The target is a DUF7674 domain-containing protein from Chitinophaga: MINQYEVPALIEDTVPVLRKALHQFPAVFHIYETVTCLSNYTLQQLRERHYSRAMPCLQLAGRLYERGNAVVKSAIEAHFLPALSAIPVADAVNRIKLYSLIPASLYNQFIQQQLSGHTQINPQ

The starting design is a 64-residue minibinder: SDEERAEASVREVQKLLSGEDARDLQGLFNIYRANIRAGASREVVDAHLAKLYADLDEVVRKYG

Predicted complex (target, then binder):
Amino acid sequence: MINQYEVPALIEDTVPVLRKALHQFPAVFHIYETVTCLSNYTLQQLRERHYSRAMPCLQLAGRLYERGNAVVKSAIEAHFLPALSAIPVADAVNRIKLYSLIPASLYNQFIQQQLSGHTQINPQ
Amino acid sequence: SDEERAEASVREVQKLLSGEDARDLQGLFNIYRANIRAGASREVVDAHLAKLYADLDEVVRKYG
């Protein structure tokens, strides 16, 4: 089981370009900011259609979700999965491409968030 | 079954797509199948199926 203190090193090993960003703060004590670094990079690569760079990030997020402790799983649910919902994809072929890259366990939770994330537009 | 019907629909739509896009669609269907085998809730499985059919219908409208 992966704990939150291992996550910065796992991200640096998978995505060396993020090492500098993760050294800007005490990442081992800030799991949600650490995961946010991964999610922002992943989102940027997907928006720029750099799928070869995004795929290892999605696979790492999948492993963190599957093998992480409760804290790590919660960070993926709160800070990684919502970034995937922020990608506007108007075309079905591009949606199929994007969603086909998401590990099955993450896609399952992505759908659960959409089912439970219903928000009324008209407050009050 | 819903899975068998969805598989047949995926195969028909794959005929409208390039080889790369057809492989991507196969991958997305395999995610659906993997979540069924992993015991995903009926609600999640039905939502995945609805999203799949919405995408398939759009492909048919554009390329069919």
């Amino acid at each position: 089981m992966i704990n939150q203190y291992e996550v910065p090193a796992l991200i640096e090993d998978t995505v060396p370009v993020l090492r500098k960003a993760l050294h800007q703060f005490p990442a081992v004590f800030h799991i949600y900011e650490t995961v946010t670094c991964l999610s922002n990079y992943t989102l940027q690569q997907l928006r720029e259609r750099h799928y070869s760079r995004a795929m290892p990030c999605l696979q790492l997020a999948g492993r963190l979700y599957e093998r992480g402790n409760a804290v790590v799983k919660s960070a993926i649910e709160a800070h990684f999965l919502p970034a995937l919902s922020a990608i506007p994809v108007a075309d079905a072929v591009n949606r199929i491409k994007l969603y086909s890259l998401i590990p099955a366990s993450l896609y399952n939770q992505f759908i659960q968030q959409q089912l439970s994330g219903h928000t009324q537009i008209n407050p009050q | 079954s819903d899975e068998e019907r969805a598989e047949a629909s995926v195969r028909e739509v794959q005929k409208l797509l390039s080889g790369e896009d057809a492989r991507d669609l196969q991958g997305l269907f395999n995610i659906y199948r993997a979540n069924i085998r992993a015991g995903a809730s009926r609600e999640v499985v039905d939502a995945h199926l609805a999203k799949l059919y919405a995408d398939l219908d759009e492909v048919v409208r554009k390329y069919g």

The site is a mostly helical stretch of the target from A90 to L115, with the charged D91, R95 and K97 at one end and nonpolar surface running through I96, Y99, A104, Y107, I111 and L115. The binder, whose residues carry the lower numbers, meets it with helices 2 and 3. All structures and effects described here are computational predictions assessed at the interface, not measurements. Each candidate alters the working design, the best one so far.

The first candidate is Y53R/Y63F, both in helix 3, and predicted affinity rises. Y63 only grazes the target's V93, whereas F63, lacking the hydroxyl, packs against it. Position 53 has no steady target contact either way, and a like-charge approach between binder E58 and target D91 disappears. Neither swap can be credited alone, and both enter the working design.

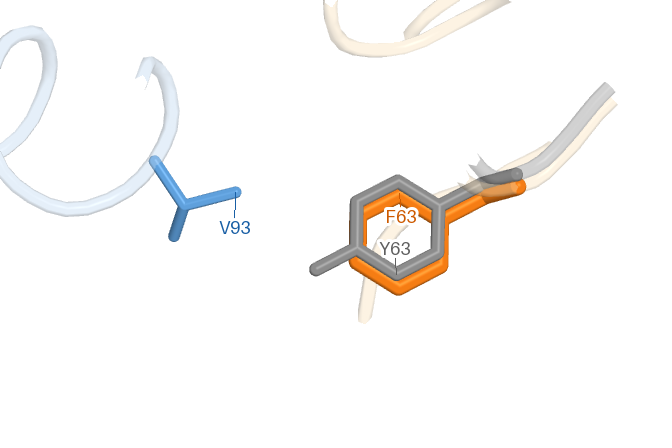
Y63F beside target V93, with the old side chain in gray, the new one in orange and the target in blue. Only one of the repeated predictions is pictured each time, with dashes for its possible hydrogen bonds; the discussion ignores those that don't recur across predictions.

With N35Y, in helix 2, predicted affinity falls sharply. N35 rests against the target's N108, but the tyrosine version cannot be placed on the target with confidence. The ring may be too bulky for a spot that suits a small amide. N35 stays.

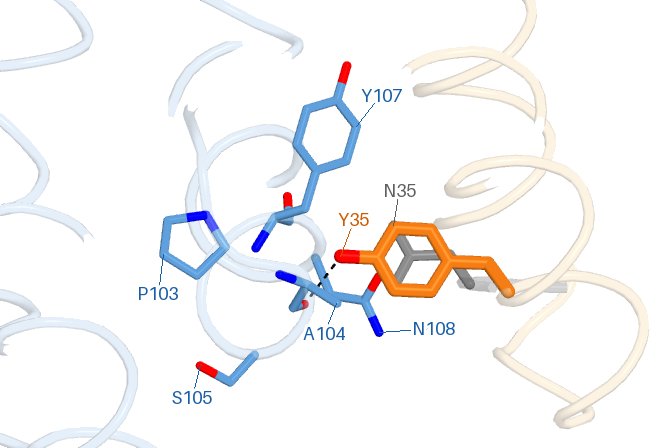
N35Y with target A104, Y107 and N108.

E43R/V45L, in helix 3, raises predicted affinity. Arginine lies against the target's L115 just as glutamate does, and position 45 makes no lasting target contact before or after, so the contacts do not explain the gain. Both swaps are carried forward.

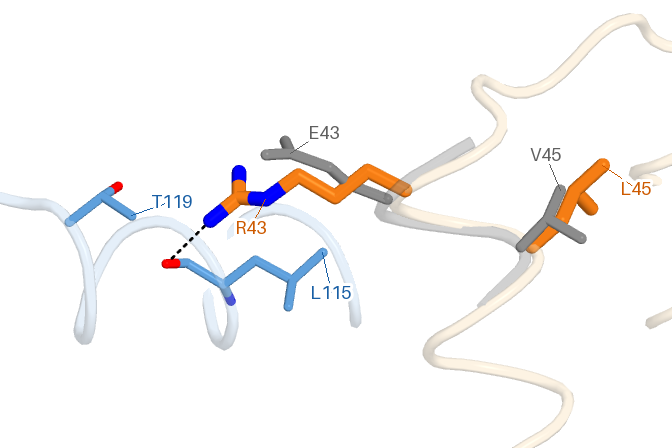
E43R/V45L with target L115 and T119.

Next comes L25H/K62Y, and predicted affinity falls steeply. L25, in helix 2, packs against the target's I96, while K62, in helix 3, only brushes D91. No reliable pose emerges for the pair. A polar histidine would plausibly make a poor partner for isoleucine, though the tyrosine could contribute too. Neither swap is kept.

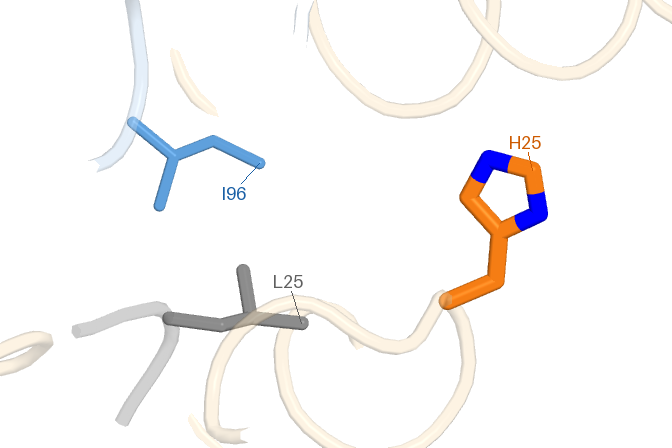
L25H laid onto the earlier design's pose, beside target I96.

I31M, in helix 2, brings a large fall in predicted affinity. I31 touches the target's S100, A104 and Y107, and methionine keeps the latter two but loses S100. Since both side chains are hydrophobic, shape appears to matter here, with branched isoleucine fitting better than a flexible chain. I31 is retained.

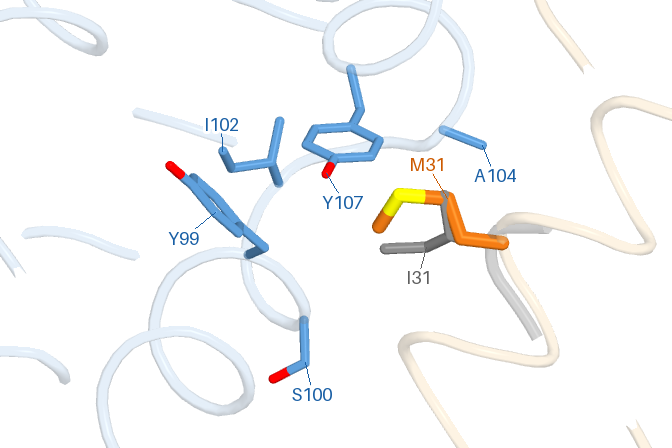
I31M among target S100, A104 and Y107.

For V44S/F63Y, both in helix 3, predicted affinity falls a long way. V44 sits against the target's I111 and Q112, and F63 now only skims V93. The candidate's placement is uncertain. Both swaps put a hydroxyl on a previously nonpolar position, but this pair cannot separate their effects, and it is set aside.

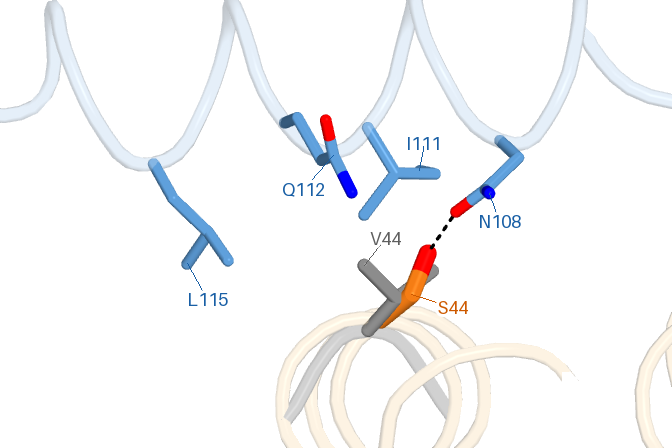
V44S with target N108, I111, Q112 and L115.

D24H/H48M lowers predicted affinity greatly. In helix 2, D24 packs against the target's K97 and forms a salt bridge with it, while H48 in helix 3 lies on Y107 and I111. Losing the negative charge is one possible cause, but there is no trustworthy pose to inspect and two swaps share the result. The working design stands.

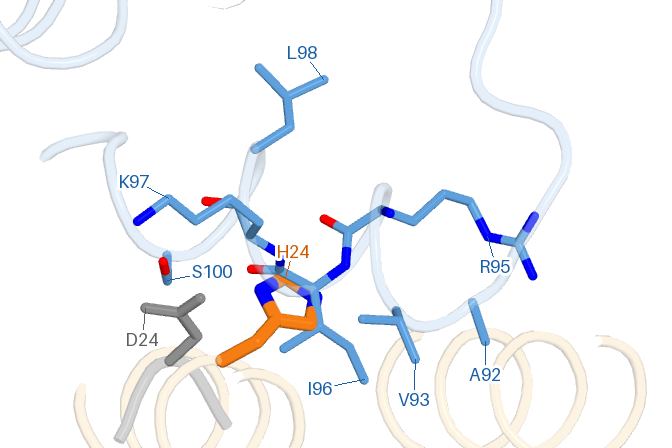
D24H laid onto the earlier design's pose, near target I96, K97 and S100.

With D55N/L56M, in helix 3, predicted affinity is essentially unchanged. D55 forms a salt bridge with the target's R95 and touches A92 and I96. N55 trades the bridge for a hydrogen bond to R95 and keeps I96 but not A92. Position 56 has no steady target contact in either form. The pair is not adopted.

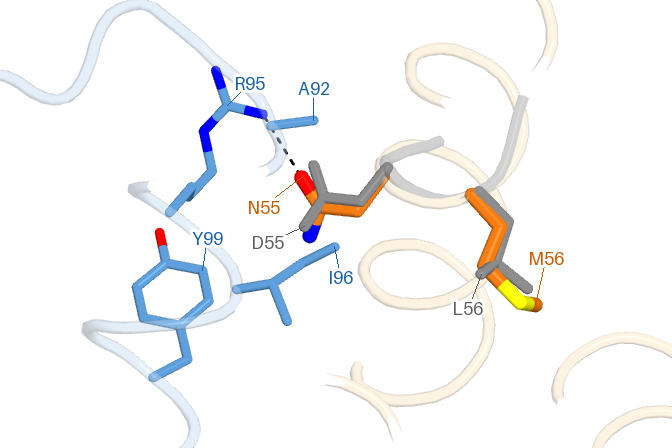
D55N/L56M with target A92, R95, I96 and Y99.

V44S is then tried alone, and predicted affinity falls sharply, with no dependable pose. This swap is therefore damaging without F63Y. The likely reason is that small, polar serine cannot replace valine's nonpolar surface against the target's I111 and Q112. V44 stays.

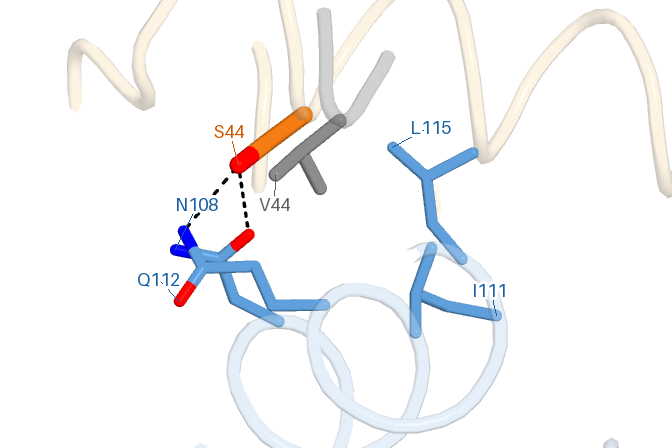
V44S beside target I111 and Q112.

I31V/R43H produces a steep fall in predicted affinity. Valine, one carbon smaller than isoleucine, still reaches the target's Y107 but loses S100 and A104. Histidine at 43 keeps the contact with L115. The lost packing points toward position 31, although removing arginine's charge may also count. Both swaps are dropped.

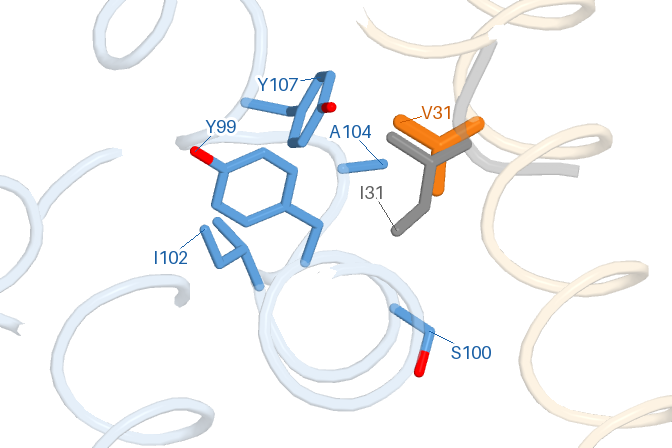
I31V among target S100, A104 and Y107.

With H48Q, in helix 3, predicted affinity rises. Glutamine lies against the target's Y107 and I111, the same partners histidine has. Its flexible chain may settle there more easily than a rigid ring, but the contacts alone do not show why it does better. Q48 joins the working design.

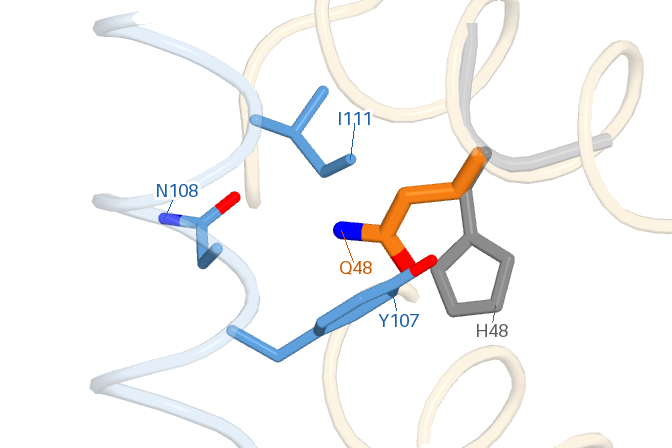
H48Q with target Y107, N108 and I111.

D55N by itself lowers predicted affinity greatly. It removes the charge that pairs with the target's R95, and the binder is no longer confidently placed. Yet the same swap is tolerated in the earlier D55N/L56M, so that charge is not always required. The difference may lie in M56, in having H48 rather than Q48, or in variability of the prediction. D55 stays.

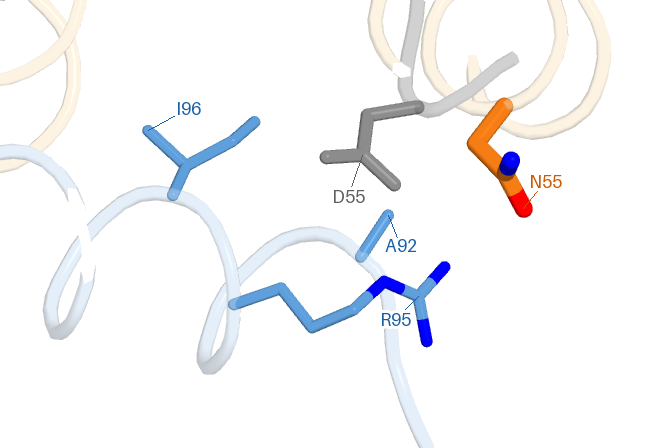
D55N laid onto the earlier design's pose, with target A92, R95 and I96.

For S9A/D55N, predicted affinity again falls far. S9, in helix 1, has no steady contact with the target, and the candidate's pose is unresolved. D55N alone is enough for such a loss in this working design, and S9A does not rescue it. Neither is kept.

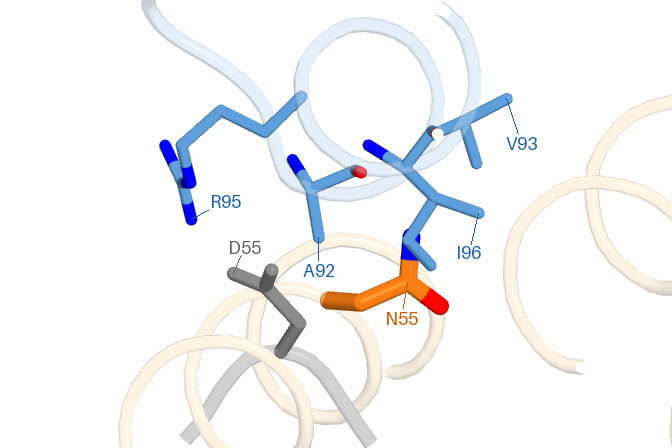
D55N laid onto the earlier design's pose, near target A92, V93, R95 and I96.

D24T makes predicted affinity fall steeply. Neutral threonine cannot form aspartate's salt bridge with the target's K97, and no convincing pose is found. Together with the earlier pair containing D24H, this suggests that the negative charge matters here. D24 is retained.

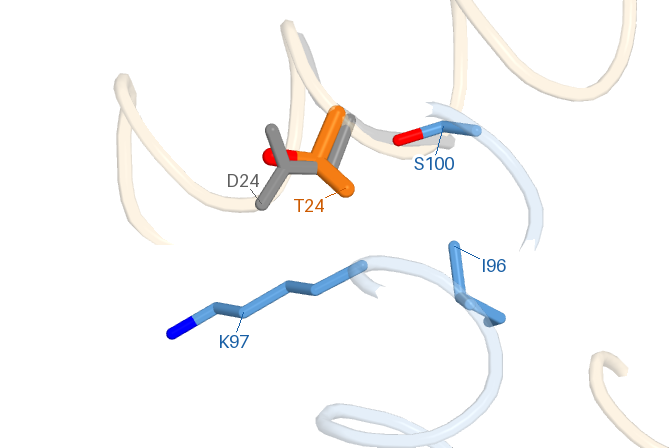
D24T with target I96, K97 and S100.

Q14E/K51P follows, with a large fall in predicted affinity. Position 14, in helix 1, has no steady target contact. K51 packs against the target's I111 and hydrogen-bonds to Q114, whereas proline merely grazes Y99 and I111 and probably distorts helix 3.

The changes spread across the interface. Binder I31 loses target S100 and A104, and binder N35 loses its hydrogen bond to the A104 backbone. Binder D24 gains a contact with S100, and N35 and Q48 gain hydrogen bonds to target N108, but these evidently do not compensate. The pair is discarded.

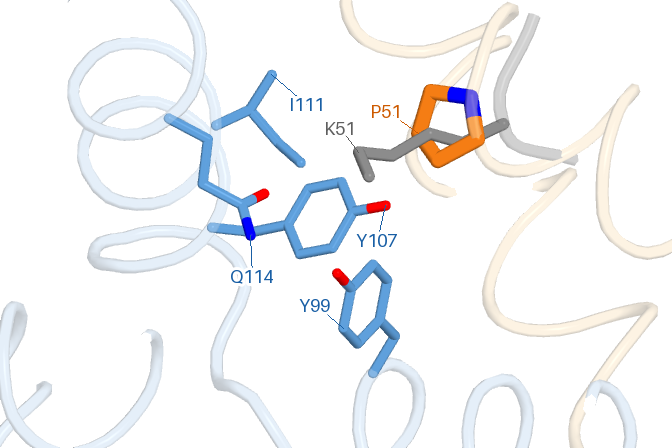
K51P with target Y99, Y107, I111 and Q114.

With A47R/F63Y, predicted affinity falls heavily. A47, in helix 3, sets its methyl group against the target's L115, while F63 makes only glancing contact with V93. A long, charged arginine may not fit in alanine's place, but the pose is uncertain and neither swap is tested alone. The working design is unchanged.

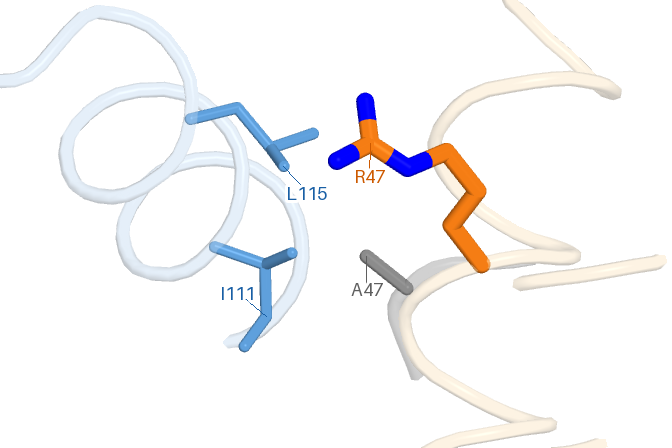
A47R laid onto the earlier design's pose, beside target I111 and L115.

N35Y/D55Q lowers predicted affinity sharply and leaves no reliable pose. N35 hydrogen-bonds to the backbone of the target's A104 and packs against A104 and N108, while D55 pairs with R95. N35Y is already costly alone in an earlier design, so this says little about glutamine at 55. Neither swap is adopted.

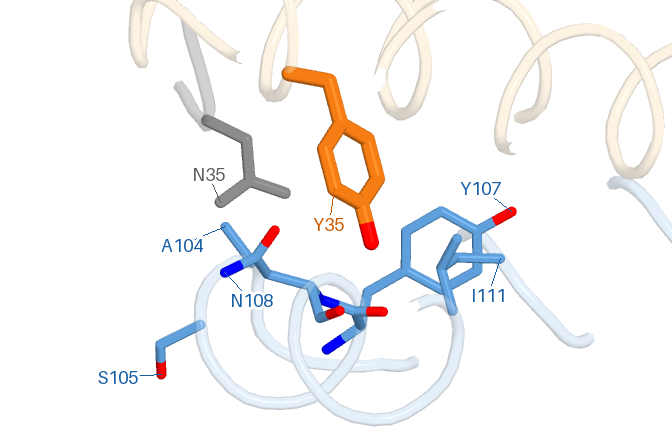
N35Y laid onto the earlier design's pose, with target A104, Y107 and N108.

For Q48A/E58D, both in helix 3, the fall in predicted affinity is large. Q48 covers the target's Y107 and I111. E58 touches A92, hydrogen-bonds to its backbone and forms a salt bridge with R95. Both swaps shorten a side chain, so lost reach is a reasonable guess, though there is no confident structure to check it against. Q48 and E58 stay.

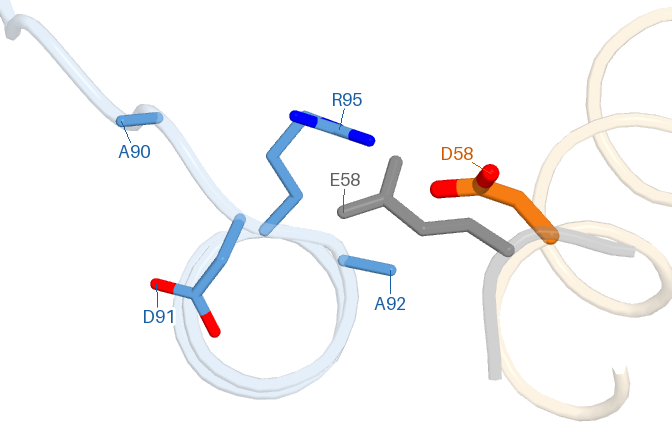
E58D laid onto the earlier design's pose, near target D91, A92 and R95.

With I31Q/V44I, predicted affinity falls steeply. Q31 exchanges isoleucine's packing for hydrogen bonds to the backbone of the target's Y99, S100 and I102. I44 keeps target I111 and Q112 but loses N108, and binder N35 leaves A104 and gains a hydrogen bond to N108. The new polar contacts seem not to repay the lost fit, though the two swaps cannot be separated. Neither is kept.

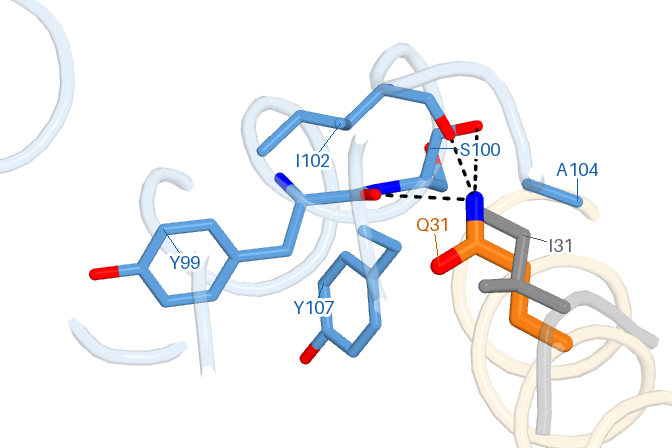
I31Q among target Y99, S100, I102, A104 and Y107.

The best design overall carries E43R/V45L/H48Q/Y53R/Y63F, with a confidently modelled interface and a predicted affinity far above that of the start: SDEERAEASVREVQKLLSGEDARDLQGLFNIYRANIRAGASRRVLDAQLAKLRADLDEVVRKFG

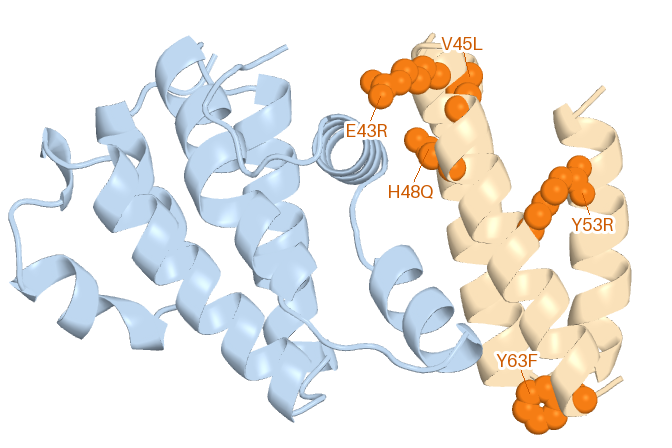
The final complex, with the target in pale blue, the binder in pale orange and the side chains that differ from the start as orange spheres.

Along the target's nonpolar surface, the predictions favor closely fitted side chains. The clearest cases are the binder's I31 against S100, A104 and Y107, its V44 against I111 and Q112, and the small amide of N35 at A104 and N108. At binder position 48, glutamine is preferred to histidine against Y107 and I111. Binder L25 and L28 on I96, A47 on L115 and K51 at I111 and Q114 complete this surface, though none is tested alone.

At the charged end, the predictions favor acidic binder residues: D24 facing K97, and D55 and, less certainly, E58 facing R95. R43 with L45, and R53 with F63, are supported only as pairs, and of these only R43 holds a steady contact in the final model, lying against the target's L115 and hydrogen-bonding to its backbone.

The changes to avoid are a reshaped side chain at 31, a bulky ring at 35, a small polar residue at 44, and loss of the negative charge at 24 or, in most settings tried, at 55. On the weaker evidence of paired swaps, the predictions also disfavor a polar residue at 25, a large one at 47, proline at 51, and shorter side chains at 48 and 58.